# Designing a minibinder against AcpA

How do you hold on to a surface that is greasy in one place and charged in the next? That was the problem posed by this site on the bacterial protein AcpA, where exposed hydrocarbon side chains lay among acids and arginines. A binder had to cover the former without stranding the latter away from water.

Here is the target: MEGDDILAQLTRIVAGILDADSLELREETVARDVPGWDSLSNVQILLAIEKHFRVRFTTREIRGLENVGAICALLRARREGQAR

And here is the starting minibinder: SYLEIDGNILRAYVEEPSEVNLGEIVTALFEFDLDTGELRVEYTYRGEHHTAHENVPIYAEFLARMVEEGYTPEEVLEVLGAMARAFAQRLARQ

Co-folded model of the target and the binder:
């Protein structure tokens, strides 16, 4: 039931969109430190995350994200609220 | 800089006088159809007026969410400015 690694899934999504060969995301990783992650690809990444995890973020929630760990926390909160 | 929203049409005027990029986009007027994703931009480059059309529904969708959530025109313009800067940087490197 709880076997997914959210961080690993995020890394695959981001690497796919940015066309990165070897990307390692950590919870403290910020977008501007990742090559190719700019304001345009950020929108692509966040919408791809929504599609993959079947969630819908508000832009207010997105605006408050400081790092990858904040994204993980949002996804975990939604998983808890959507049990089943 | 200004932004107007009329139903499903977002119009914005943005100035980006960055000289870091070779493209040097001075001014741009954006007209987004937030329902269809059609973008029309009028910009000045080297003193000449240009018009471009793109279909970019993913960015229109994101901006529509900001409008629906009640973001101020200034807040939406900040996001548009960041997108314009990224776009100009990509153009300068082609």
């Amino acid at each position: 039931m709880e076997g997914d690694d959210i961080l690993a899934q995020l890394t695959r999504i981001v690497a796919g969109i940015l066309d990165a060969d070897s990307l390692e995301l950590r919870e403290e990783t910020v977008a501007r430190d990742v090559p190719g992650w700019d304001s345009l690809s950020n929108v692509q990444i966040l919408l791809a995350i929504e599609k993959h995890f079947r969630v819908r973020f508000t832009t207010r929630e997105i605006r408050g994200l400081e790092n990858v760990g904040a994204i993980c926390a949002l996804l975990r909160a939604r998983r808890e609220g959507q049990a089943r | 800089s200004y932004l107007e929203i009329d139903g499903n049409i977002l119009r914005a005027y943005v100035e980006e006088p960055s000289e870091v990029n070779l493209g040097e986009i001075v001014t741009a007027l954006f007209e987004f159809d937030l329902d269809t994703g059609e973008l029309r931009v009028e910009y000045t480059y080297r003193g000449e007026h240009h018009t471009a059309h793109e279909n970019v529904p993913i960015y229109a969708e994101f901006l529509a969410r900001m409008v629906e959530e009640g973001y101020t025109p200034e807040e939406v313009l900040e996001v548009l400015g960041a997108m314009a800067r990224a776009f100009a940087q990509r153009l300068a490197r082609q």

All the structures were computed, and every effect I describe came from a prediction model's rating of the interface, with nothing measured.

The binder faced the site with two helices and the loop between them. Its first helix lay across the target's Val43, Leu47 and Thr59, and its second reached the target's Asp38, Leu40 and Arg63. Each variant added one mutation to the current lead, initially the starting design, and was compared with that lead.

## E69F

If the binder took on E69F, the prediction ran, its engagement with AcpA would be severely impaired. Glu69, in the binder's first helix, had rested against the target's Thr58 and Thr59, hydrogen-bonding to the Thr59 side chain and the backbone of Thr59 and Arg60. With phenylalanine, the model could not place the binder reliably. A ring cannot take over those bonds, which probably explains why the mutation failed.

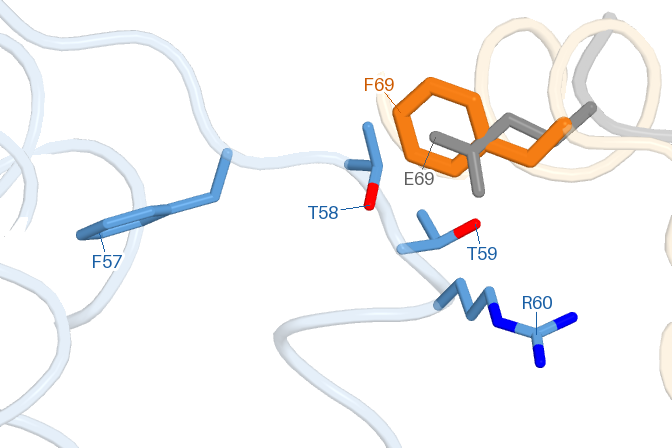
E69F overlaid on the earlier pose beside target residues Phe57 to Arg60, with the old side chain gray, the new one orange and the target blue. Only one of the repeated predictions is pictured each time, with dashes for its possible hydrogen bonds; only those that persist from model to model count as bonds in the text.

## Y71E

The Y71E mutant was predicted to be affinity-enhancing. In the binder's loop, Tyr71 had leaned on the target's Thr59, Arg60 and Arg63 and bonded to the backbone of the first two. Glutamate kept the Arg60 contacts, hydrogen-bonded to the Thr59 side chain and added a salt bridge to Arg63. An acid apparently suited this positive corner better than a ring, even though binder Arg65 lost touch with Thr59. This variant became the current lead.

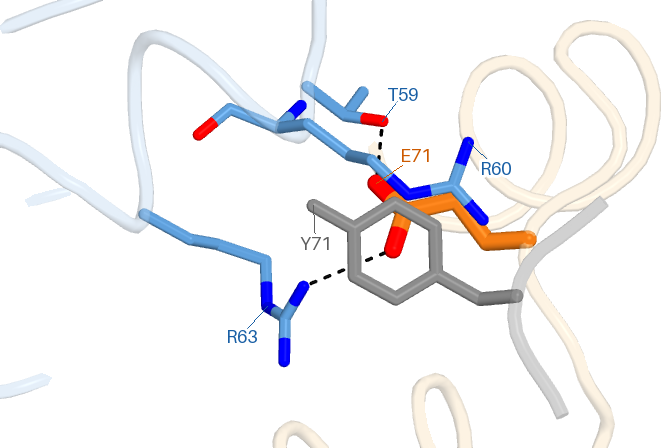
Y71E with the target's Thr59, Arg60 and Arg63.

## A82D

A82D left predicted binding essentially unchanged. Ala82, on the binder's second helix, only grazed the target's Ser39, and aspartate did the same. The new charge found no partner, and it was not kept.

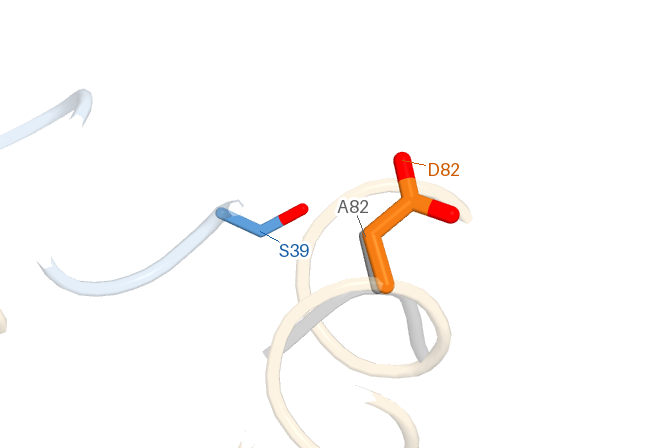
A82D beside the target's Ser39.

## E75W

With E75W, engagement was expected to be impaired. In the current lead, Glu75 of the second helix formed a salt bridge with the target's Arg60 and lay against Arg63. Tryptophan retained only the Arg63 contact. Binder Glu71 also lost its bond to the Arg60 backbone, while binder Phe62 and Met66 each gave up a contact. Extra surface seemed a poor substitute for charge.

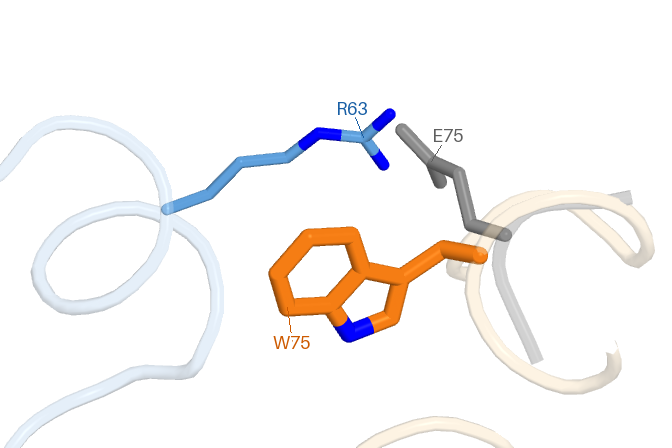
E75W near the target's Arg63, with the old binder overlaid on the new pose.

## F87L

The model classed F87L as affinity-neutral. Phe87, on the binder's second helix, had only brushed the target's Leu40, whereas leucine settled against it. The closer contact brought no clear benefit, so phenylalanine stayed.

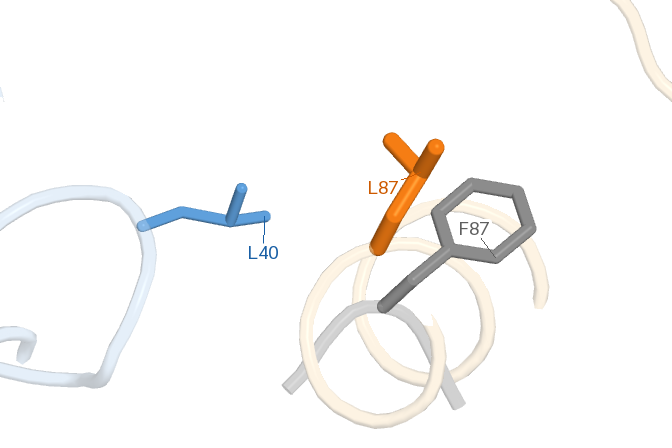
F87L beside the target's Leu40.

## E38K

E38K made little difference to computed binding. The binder's residue 38 sat on a strand and made no lasting target contact with either charge. Binder Phe62 picked up a contact with the target's Leu47, but the current lead stood.

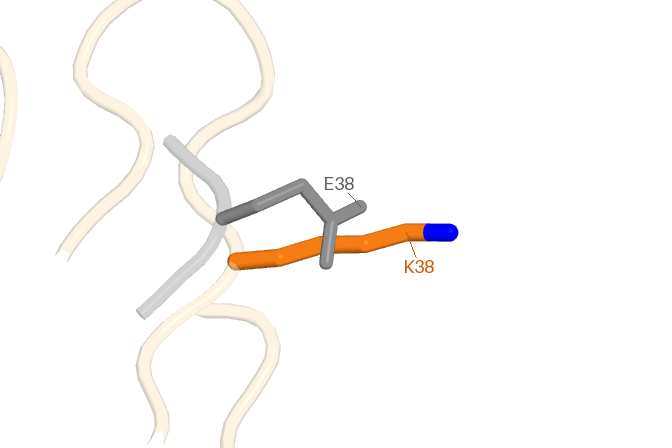
E38K, with no target residue near enough to draw.

## A82P

If the binder adopted A82P, its predicted engagement was preserved. Proline skimmed the target's Ser39 as alanine had, and binder Glu75 gained a salt bridge to the target's Arg63. You might expect proline to disturb a helix, but no penalty showed at the interface. Alanine was retained.

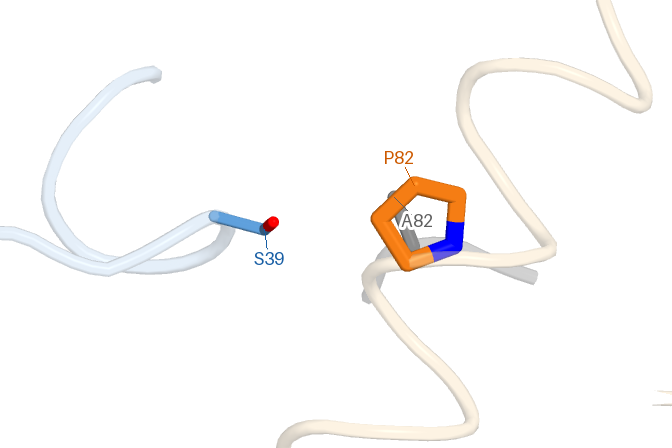
A82P beside the target's Ser39.

## E78D

The E78D mutant came out as affinity-neutral in the prediction. Glu78, on the binder's second helix, had formed a salt bridge with the target's Arg63. Aspartate, one carbon shorter, had no stable contact. Notice, though, that binder Glu75 now paired with Arg63, perhaps making up the difference. The mutation was set aside.

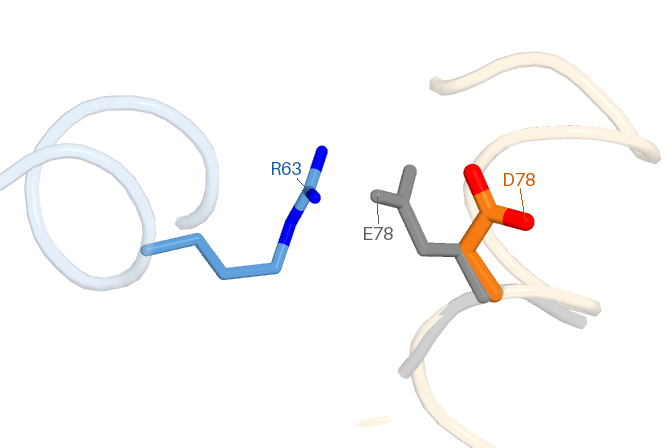
E78D near the target's Arg63.

## E75L

E75L was predicted to weaken binding. Like tryptophan, leucine touched the target's Arg63 but gave up the salt bridge to Arg60, and binder Glu71 again lost its bond to that arginine's backbone. New contacts elsewhere, including a salt bridge from binder Glu68 to target Arg56, did not compensate. Two differently shaped uncharged replacements had now fared worse, suggesting that the acid itself mattered.

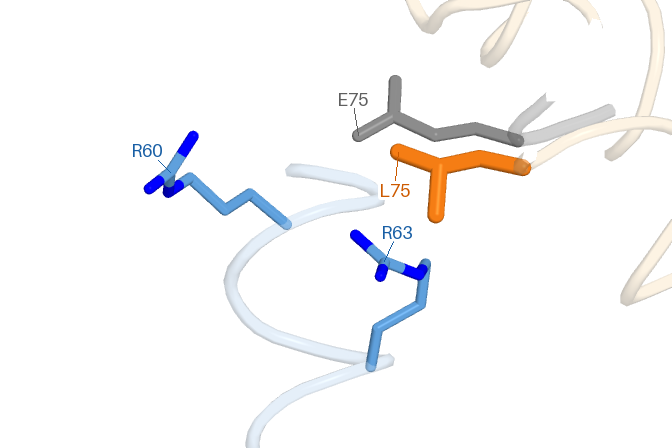
E75L with the target's Arg60 and Arg63.

## E71R

Given E71R, the binder's modelled engagement was drastically impaired. Glu71 had hydrogen-bonded to the target's Thr59 and Arg60 and paired with Arg63; the arginine variant yielded no trustworthy pose. Here, then, glutamate beat tyrosine, and arginine fell far behind. That order fitted a preference for negative charge beside two target arginines.

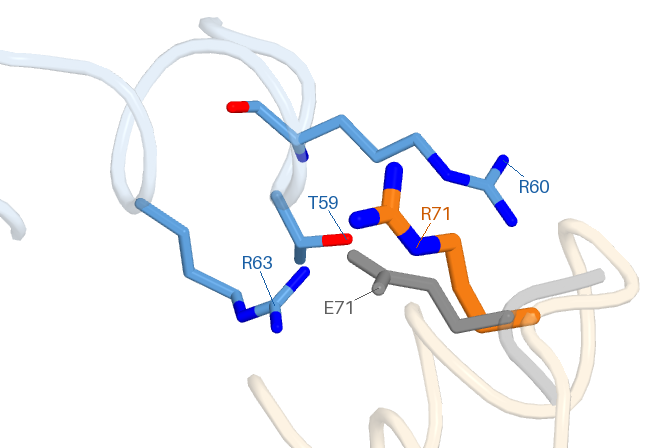
E71R overlaid on the earlier pose, with the target's Thr59, Arg60 and Arg63.

## R65M

The prediction marked R65M as strongly affinity-reducing. Arg65, in the binder's first helix, formed a salt bridge with the target's Glu50, hydrogen-bonded to the Phe57 backbone and lay along Arg56 despite their like charges. With methionine, the binder's placement became uncertain. Methionine is long and flexible too, so the missing charge and hydrogen-bond donors were the likely cause.

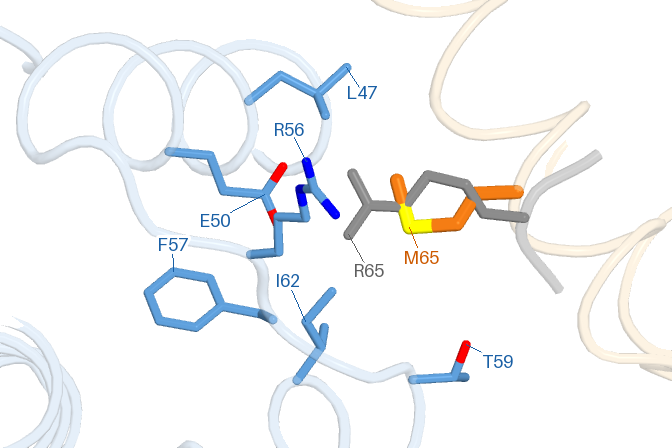
R65M among target residues including Glu50, Arg56 and Phe57.

## R65D

R65D sharply weakened predicted binding, and again no dependable pose emerged. You might have hoped that an acid would pair with the target's Arg56. But aspartate is short, would repel the target's Glu50, and cannot donate arginine's hydrogen bond to the Phe57 backbone. Those costs presumably dominated.

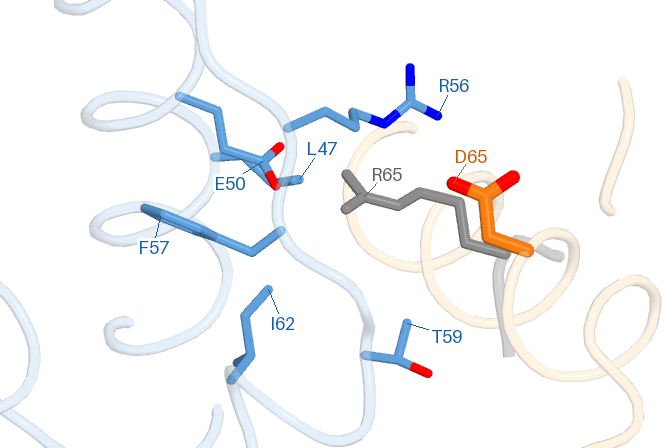
R65D overlaid on the earlier pose, near target residues including Glu50, Arg56 and Phe57.

## A82I

With A82I, engagement was expected to be preserved. Where alanine had hardly reached the target's Ser39, isoleucine pressed against both Ser39 and Leu40. More contact again brought no clear gain, and the current lead stayed.

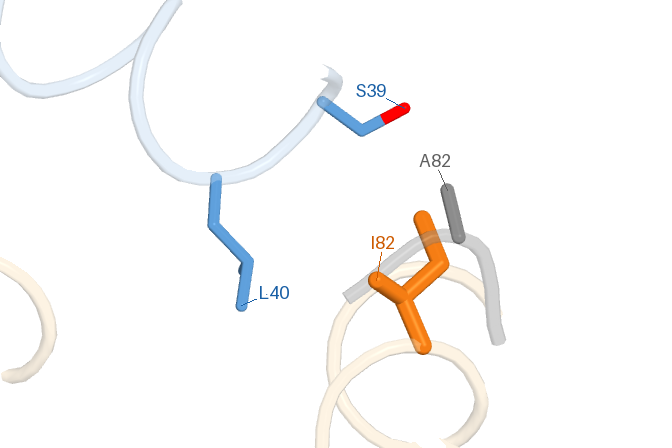
A82I with the target's Ser39 and Leu40.

## G37R

The G37R mutant was predicted to be strongly affinity-enhancing. Yet this strand position on the binder made no persistent target contact as either glycine or arginine. Elsewhere, binder Glu61 replaced binder Ile58 against the target's Leu47, and binder Tyr59 lost its contact with target Val43 and its bond to the Leu40 backbone.

These shifts did not explain the gain. Glycine is generally a poor strand former, so arginine may have steadied the fold, but that is conjecture. This variant, carrying Y71E and G37R, became the current lead.

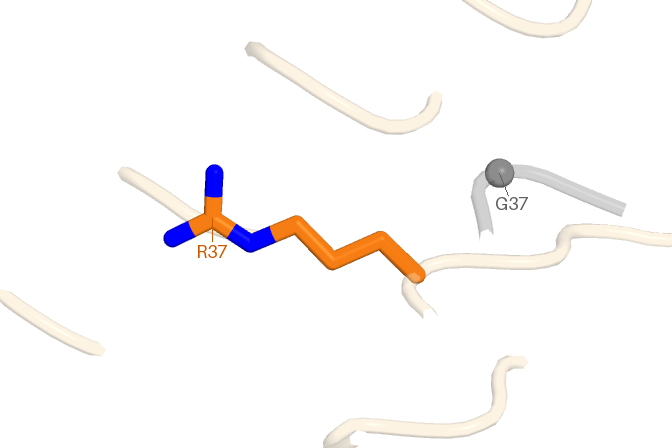
G37R with the old binder overlaid on the new pose and no target residue near enough to draw.

## F62Y

F62Y left computed binding much as it was. Phe62, in the binder's first helix, sat on the target's Val43, Thr59 and Ile62, and tyrosine kept all three contacts, presumably because the ring did the work. The salt bridge from binder Glu78 to target Arg63 disappeared without evident cost. Phenylalanine remained.

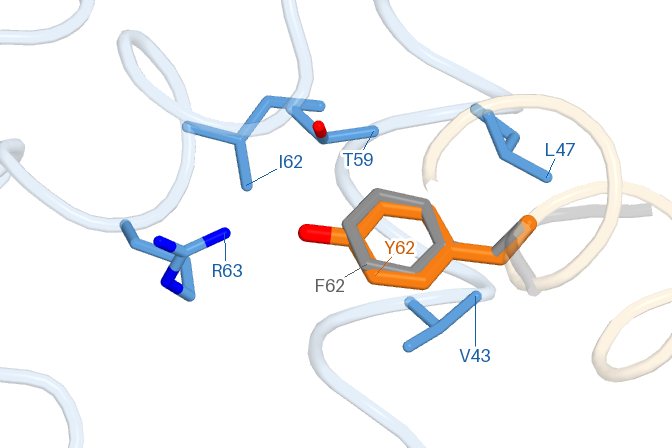
F62Y among the target's Val43, Leu47, Thr59, Ile62 and Arg63.

## R65P

If the binder took on R65P, its predicted engagement was badly impaired, with no credible pose. Proline could not supply arginine's links to the target's Glu50 and Phe57, and it may also have bent the helix. Since methionine and aspartate had failed too, the lost polar contacts offered the simplest shared explanation.

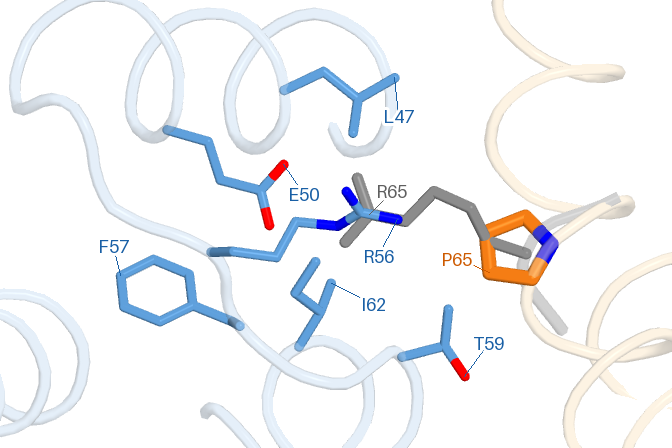
R65P overlaid on the earlier pose, near target residues including Glu50, Arg56 and Phe57.

## F87L

Tried now alongside G37R, F87L was again classed by the model as affinity-neutral. Binder Phe87 by this point rested on the target's Leu40, and leucine did likewise. Either hydrophobic side chain seemed adequate, and the current lead was unchanged.

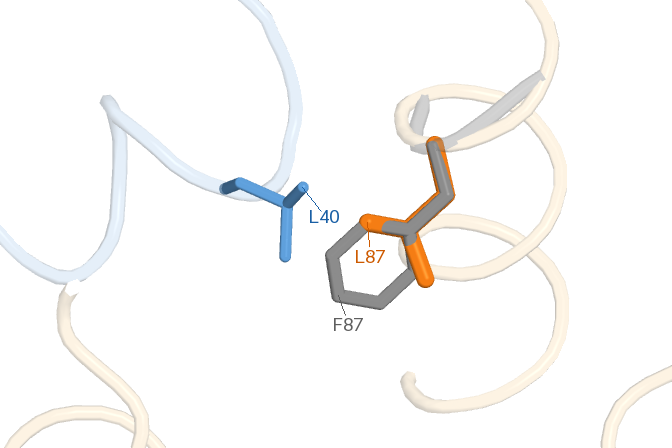
F87L beside the target's Leu40.

## A82D

A82D, also repeated alongside G37R, had little effect on predicted binding. Aspartate, like alanine, made only glancing contact with the target's Ser39, as you might expect at the rim of an interface. It was not adopted.

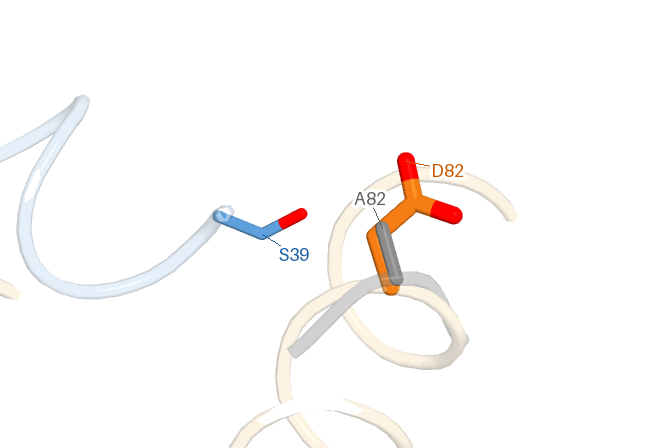
A82D beside the target's Ser39.

## The resulting design

The best design overall carried G37R and Y71E. Its interface was modelled with confidence, and its predicted binding was far better than that of the start.

Here is its sequence: SYLEIDGNILRAYVEEPSEVNLGEIVTALFEFDLDTRELRVEYTYRGEHHTAHENVPIYAEFLARMVEEGETPEEVLEVLGAMARAFAQRLARQ

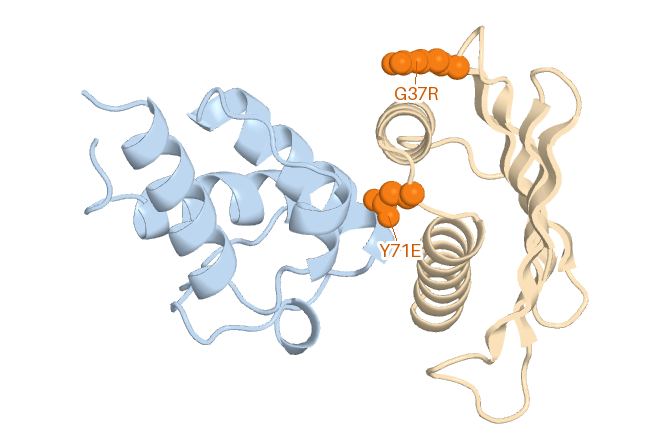
The final complex, with the target pale blue, the binder pale orange and the side chains that differ from the start as orange spheres.

So what did AcpA want? The predictions favored, above all, well-matched polar groups. They called for arginine at binder position 65, reaching the target's Glu50 and Phe57 backbone, and glutamate at 69, hydrogen-bonding to the target's Thr59. They favored glutamates at binder positions 71 and 75 as well, facing the target's Arg60 and Arg63. The salt bridge from binder Glu78 appeared dispensable.

For the greasy part, either phenylalanine or tyrosine served at binder position 62, over the target's Val43 and Ile62, and either phenylalanine or leucine at 87, by the target's Leu40. Binder Tyr59, Met83 and Ala86 also covered Leu40, and binder Arg90 paired with the target's Asp38, though these went untested. Binder positions 38 and 82 tolerated everything tried. Away from the contact surface, arginine was strongly favored over glycine at 37, for reasons that remained unclear.

What the predictions argued against was replacing Arg65, putting a positive charge at 71, or trading the acids at 69 and 75 for hydrophobic bulk.